Editing an antibody Fv against superoxide dismutase

Target, superoxide dismutase: MKLLCLDIPQPGASLEKYQPHMLDELRHTWQLYKDGIVRDIYFRQDRPGVVIIAECESVEAARQVLGEFPLAKAGLIGWDVIPLGAFHWEALFAPGNA

Starting Fv: VH: EVQLVQSGAEVKKPGSSVKVSCKASGGIFLLSEFSWVRQAPGQGLEWMGAINPNDGTANYAQKFQGRVTITADESTSTAYMELSSLRSEDTAVYYCARTFYNFYAFDYWGQGTLVTVSS VL: NFMLTQPHSVSESPGKTVTISCTRSSGSIGDQYVQWYQQRPGSAPTTVIYEDDERPSGVPDRFSGSIDSSSNSASLTISGLKTEDEADYYCQSYDINNRIYIFGGGTKLTVL

Folding the sequences together gives this model.
């Protein structure tokens, strides 16, 4: 299933606390990208953080995988995981609605 | 530990160009953005522009658009600022400063480079 | 794009508390984080507050930052003022729409 995943800074998170983890964070992201778990990833421009489109078996599987990120293991971020479905275009184009 | 070391002071004539370097060490160069900030004698800090070394994109303050070129060389972990068509009012200390991971805060500053423009 | 306005100078006695304001001209002060830098004469700036109220390692806890939405301003507060705090102080924010960094005009702090 596809999931929208947003990192959520935790109380006490800061630039200084992120820095020692960031190289390992990048390495972990790259491994998940190569494995097809991270399908798209973007840096947020409004605040420090990422937007991930993930492919996992379930919300629980996604939470487990995302919890292994170095920043998450350090307690600096949590994850908001939102399961996604296909947009209902067919409802618009059903006979009598278009 | 991150350090930003800038090139030495320069004396220039009006109408010439200057290129200042900023060598970064101890950080993750491709997760960093490098800004150039100048300060004329007795004046405040003025942001000139920034470079993102990851994709080579640069942004400039409107005042300097067309006169400033900011570049980066990943292989040497060095950012550059070139200011052309120099005038006496361009006499200033030029600082490089780093932001990291879109925090939009300058956490490390270079020591500054004095550029003097005189006839 | 917006401006950040600071008082030109402030002064106070050692041991007292001083507050330096930084007022945003348009849009909300809360739209983007505010940073504060200290600059001693002949030296590069150093960060004393980032992300409105965070202190870098090595900055004394007598430095604090705050936001006041009603006045559309940020403030740097220095308690237990010391002669070594005599410096210029700049606020800075980011204009995400124009992708530029904006500095306040600076405030000279004199410790008498």

Binder residues are labelled HC (heavy chain) or LC (light chain), and unlabelled residues belong to the target. Numbering runs sequentially along each chain rather than following an antibody scheme.

The site combines a helical surface bearing Leu15, Tyr18, Gln19, Met22, Leu23 and Leu26 with a mostly loop segment from Phe43 to Val50. In the starting design, CDR-H1 lies against Met22 and its hydrophobic neighbours, CDR-H3 spans both parts, and the light chain meets Ser14 to Glu16 as well as Gln45 and Asp46.

Every structure here, and every gain, loss or tie, is computed rather than measured. Each trial is made from, and compared with, the best design so far, called the parent.

Trial 1. Leucine in place of HC Phe103 is predicted to be strongly deleterious. In the parent, this CDR-H3 ring rests against Ser14, Leu15, Tyr18 and Pro48, bridging the two parts of the site. With leucine, the complex cannot be modelled reliably, so the new contacts are unknown. Hydrophobicity alone seems insufficient here, and phenylalanine stays.

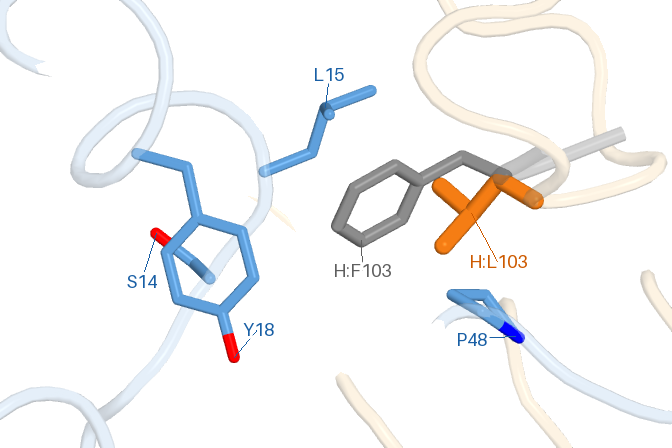
Leucine (orange) in place of HC Phe103 (gray), with target residues Ser14, Leu15, Tyr18 and Pro48 in blue. Only one of the repeated predictions is pictured each time, with dashes for its possible hydrogen bonds; the text follows the consensus of the predictions, so the two can differ.

Trial 2. Valine in place of LC Glu54 is predicted to be neutral. The CDR-L2 glutamate only grazes Ala13 and Ser14, and valine makes no lasting contact, so there is probably little at stake. Contacts elsewhere shift around Ser14 and Pro48 without net benefit, and the parent is unchanged.

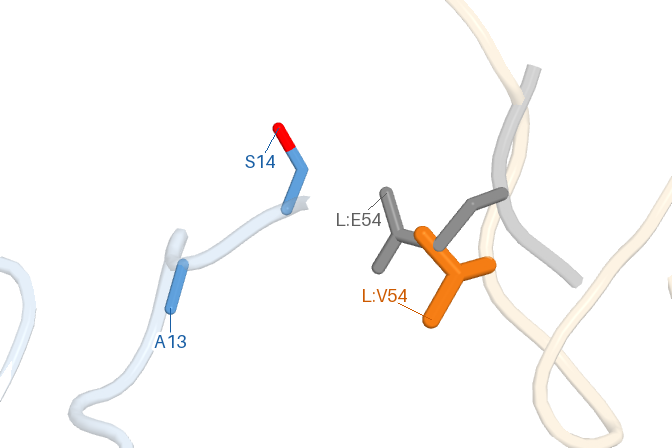
Valine in place of LC Glu54, with Ala13 and Ser14.

Trial 3. With arginine in place of HC Tyr104, the design is predicted to bind better. The CDR-H3 tyrosine lies against Gln45 and hydrogen bonds to both its side chain and its backbone. Arginine keeps just the backbone bond here, so the contacts do not explain the gain. Its positive charge may suit the neighbouring Asp46, although no salt bridge appears. The edit is carried forward.

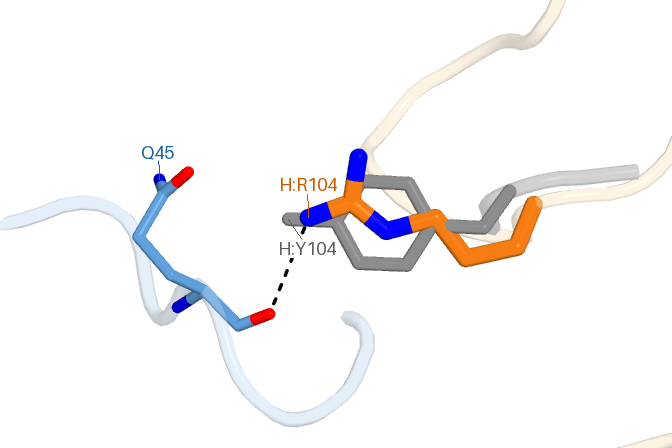
Arginine in place of HC Tyr104, with Gln45.

Trial 4. Histidine in place of HC Phe103 is expected to reduce affinity. It still reaches Leu15 and Pro48 but gives up Ser14 and Tyr18. Among other shifts, HC Tyr101 also leaves Tyr18, and HC Arg104 loses its bond to the Gln45 backbone. A smaller, more polar ring probably fills this largely nonpolar spot less well. The edit is dropped.

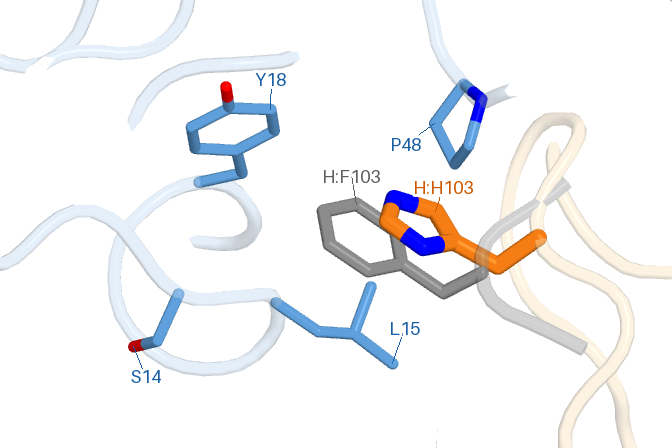
Histidine in place of HC Phe103, with Ser14, Leu15, Tyr18 and Pro48.

Trial 5. Tyrosine in place of HC Asn102 leaves predicted binding about the same. This CDR-H3 position exchanges a hydrogen bond to the Arg44 backbone for packing against Phe43 and Gln45. The added surface may roughly pay for the lost bond. The parent keeps asparagine.

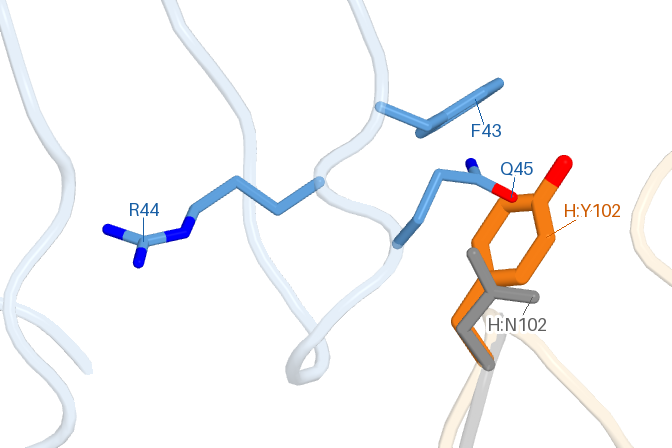
Tyrosine in place of HC Asn102, with Phe43, Arg44 and Gln45.

Trial 6. Methionine in place of HC Asp107, together with asparagine in place of LC Asp52, is predicted to be neutral. In CDR-H3, methionine preserves the aspartate's contact with Leu15 but not its hydrogen bond to Gln19. The CDR-L2 position has no stable contact in either form. Elsewhere, HC Tyr101 picks up Leu15 and a bond to Gln19, while some packing against Tyr18 and Met22 disappears. These changes may offset one another, and neither edit is kept.

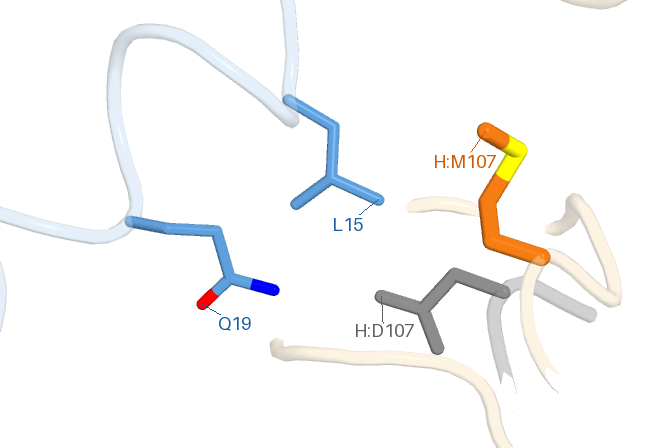
Methionine in place of HC Asp107, with Leu15 and Gln19.

Trial 7. Methionine in place of HC Asp107, now alone, also has little predicted effect. Again the Leu15 contact survives and the Gln19 bond goes, while HC Leu31 and HC Phe100 lose some packing on the helix. The aspartate's bond appears dispensable, perhaps because water competes well for such polar groups. The parent stands.

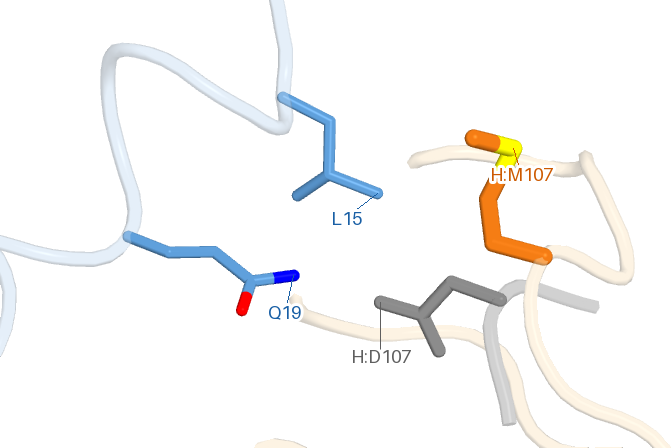
Methionine in place of HC Asp107, shown with Leu15 and Gln19.

Trial 8. With serine in place of HC Asn102, the design is level with the parent by the score. Serine makes the same kind of hydrogen bond to the Arg44 backbone, which suggests that a small hydroxyl can do the amide's job. The edit is not adopted.

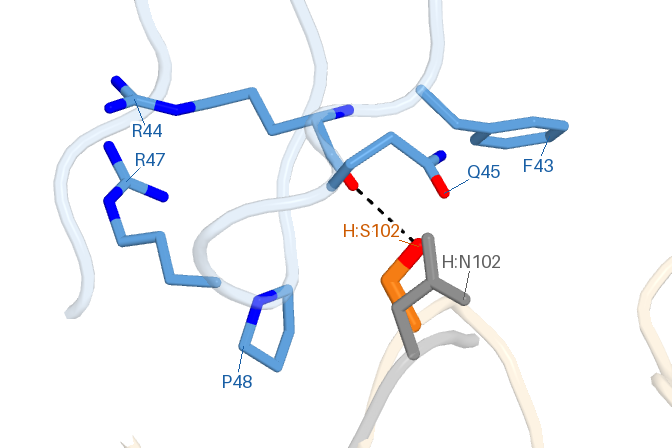
Serine in place of HC Asn102, with Phe43, Arg44, Gln45, Arg47 and Pro48.

Trial 9. Aspartate in place of LC Asn97 is expected to leave affinity essentially unchanged. Neither side chain at this CDR-L3 position engages the target consistently, so the added charge probably has little to act on. Asparagine remains.

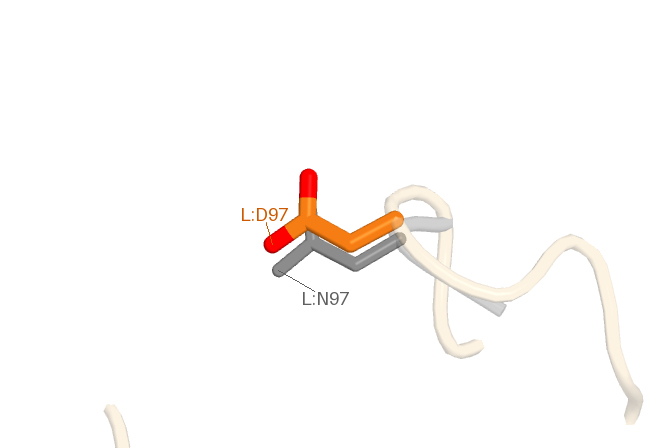
Aspartate in place of LC Asn97, with no target residue near enough to show.

Trial 10. Isoleucine in place of HC Leu30 is predicted to be beneficial. Neither isomer holds a contact with the target in this comparison, so the contacts offer no explanation. Isoleucine branches closer to the backbone and might influence how CDR-H1 sits, but that is conjecture. The edit joins HC Arg104 in the parent.

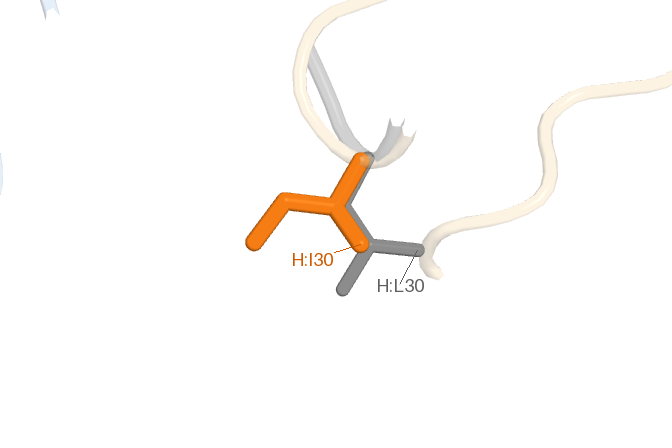
Isoleucine in place of HC Leu30, with no target residue near enough to show.

Trial 11. For threonine in place of HC Arg104, the predicted effect is strongly negative. In the current parent, arginine hydrogen bonds to both the backbone and the side chain of Gln45. Threonine has no stable contact, and the losses elsewhere include HC Tyr101 leaving Pro48 and Gly49. It is probably too short to reach the target loop. Arginine stays.

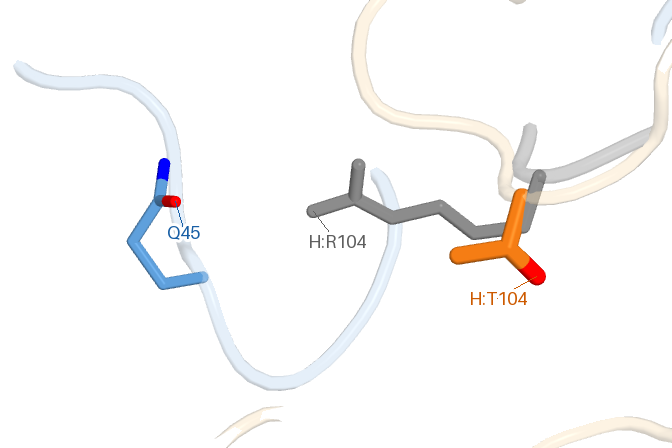
Threonine in place of HC Arg104, with Gln45.

Trial 12. With glutamate in place of HC Phe100, the design is predicted to bind far worse. The CDR-H3 phenylalanine covers Leu15, Gln19 and Met22, which glutamate merely brushes. CDR-H1 suffers too: HC Ile28 and HC Leu31 both lose Met22, and the latter also loses Phe43. A carboxylate is costly to bury against nonpolar side chains, which likely unsettles the whole patch despite new light-chain contacts. The edit is discarded.

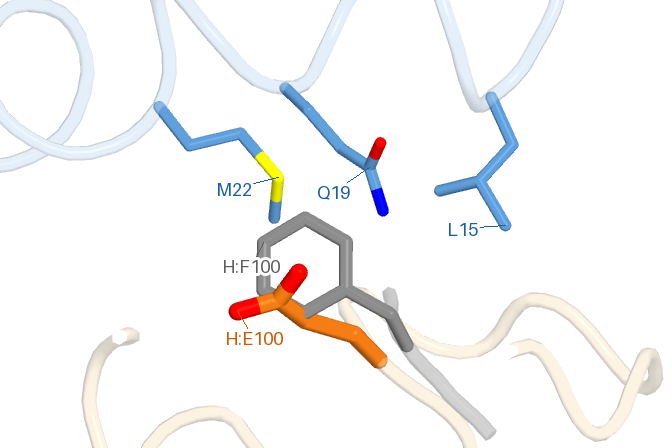
Glutamate in place of HC Phe100, with Leu15, Gln19 and Met22.

Trial 13. Histidine in place of HC Arg104, combined with threonine in place of LC Pro56, is inferior by the score. Histidine keeps the bond to the Gln45 backbone and leans on Asp46, but loses the bond to the Gln45 side chain. The CDR-L2 position only skims Glu16 before and after. That makes the heavy-chain edit the likelier cause, though the trial cannot separate them. Neither is kept.

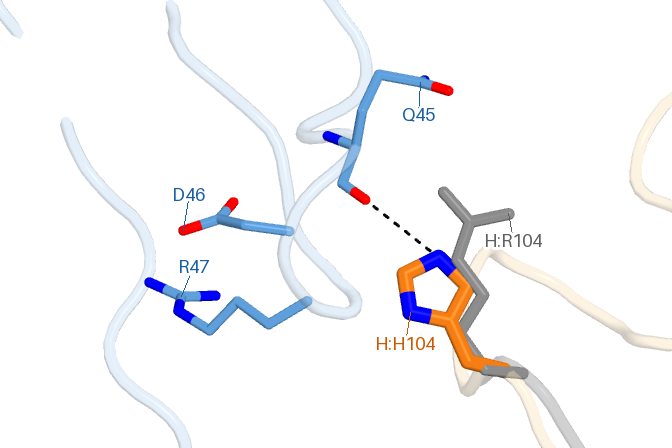
Histidine in place of HC Arg104, with Gln45, Asp46 and Arg47.

Trial 14. Valine in place of HC Ala105, along with phenylalanine in place of LC Tyr33, is expected to enhance affinity. In CDR-H3, valine just reaches Leu15, where alanine has no lasting contact. Neither ring in CDR-L1 steadily touches the target, and LC Tyr50 and LC Ser57 lose hydrogen bonds to Glu16. These contacts hardly account for the gain. Both edits add hydrophobic character and might improve local packing, but neither can be credited alone. Both pass into the parent.

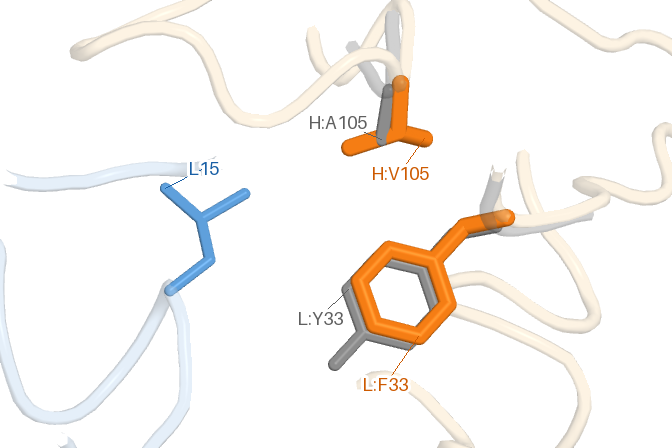
Valine in place of HC Ala105 and phenylalanine in place of LC Tyr33, with Leu15.

Trial 15. Proline in place of HC Phe103 has a large negative predicted effect. Like histidine, it retains Leu15 and Pro48 while losing Ser14 and Tyr18. HC Asp107 and LC Tyr50 also come away from Leu15. Proline may distort the loop, but the simplest reading of all three replacements is that this spot favors a large, flat, nonpolar ring. Phenylalanine is retained.

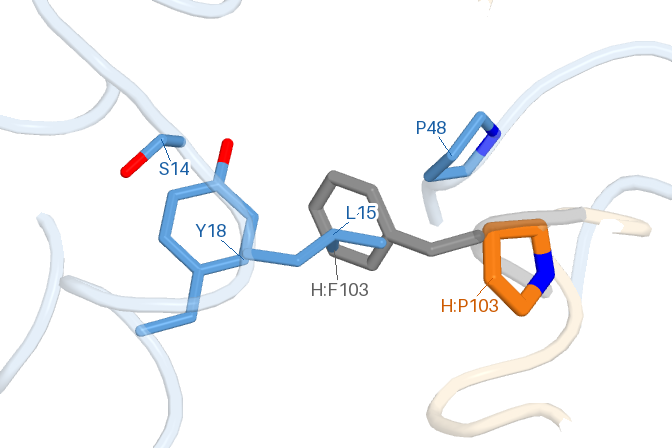
Proline in place of HC Phe103, with Ser14, Leu15, Tyr18 and Pro48.

Trial 16. Tyrosine in place of HC Arg104, a return to the starting residue, is predicted to be deleterious. Both bond to the Gln45 backbone, and tyrosine adds packing against that residue, so contacts again miss the reason. The result agrees with trial 3 and suggests that arginine's charge or flexible reach matters. The parent keeps arginine.

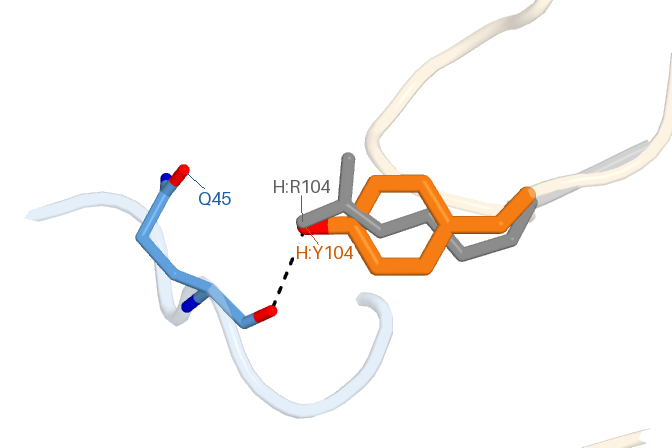
Tyrosine in place of HC Arg104, with Gln45.

Trial 17. Lysine in place of LC Ser57 is predicted to be neutral. The CDR-L2 serine hydrogen bonds to Glu16 through its own backbone, whereas lysine makes only glancing contact. No salt bridge forms, a reminder that nearby opposite charges need not pair. The edit is left out.

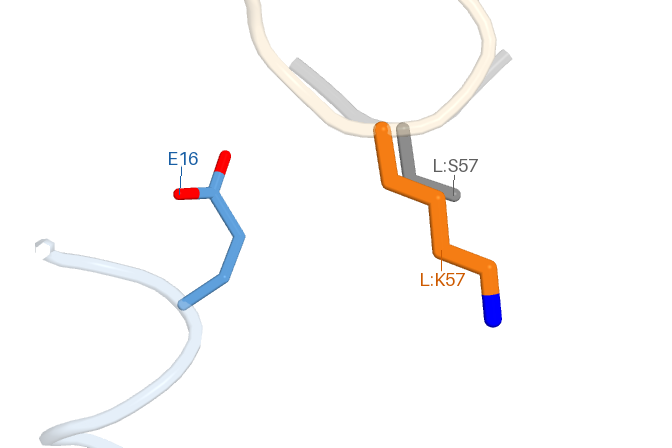
Lysine in place of LC Ser57, with Glu16.

The best design overall comes from trial 14 and carries HC Ile30, HC Arg104, HC Val105 and LC Phe33. It is predicted to bind far better than the start, and its interface is modelled with confidence. In this final model, HC Ile30 rests against Leu26, a contact not evident when the edit first enters.

Final Fv: VH: EVQLVQSGAEVKKPGSSVKVSCKASGGIFILSEFSWVRQAPGQGLEWMGAINPNDGTANYAQKFQGRVTITADESTSTAYMELSSLRSEDTAVYYCARTFYNFRVFDYWGQGTLVTVSS VL: NFMLTQPHSVSESPGKTVTISCTRSSGSIGDQFVQWYQQRPGSAPTTVIYEDDERPSGVPDRFSGSIDSSSNSASLTISGLKTEDEADYYCQSYDINNRIYIFGGGTKLTVL

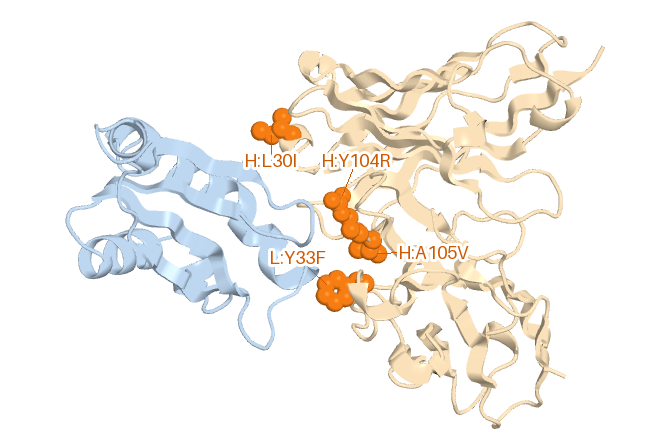
The whole final complex, with the target pale blue, the binder pale orange and the side chains that differ from the start as orange spheres.

For this target, the predictions favor an aromatic CDR-H3 core: HC Phe100 over Leu15, Gln19 and Met22, and HC Phe103 between Leu15, Tyr18 and Pro48. HC Tyr101 also spans the site, and HC Ile28 and HC Leu31 cover the helix around Met22, though none of these three is tested by an edit. At HC position 104, the preference is for a long, positively charged side chain that reaches the Gln45 backbone. Around this core, the predictions favor conservative nonpolar edits, namely HC Ile30 and the pair of HC Val105 and LC Phe33.

HC positions 102 and 107 and LC positions 54, 57 and 97 tolerate the replacements tried without predicted gain. The changes to avoid, by the same predictions, are a negative charge at HC position 100, a smaller or more polar residue at HC position 103, and a short side chain at HC position 104.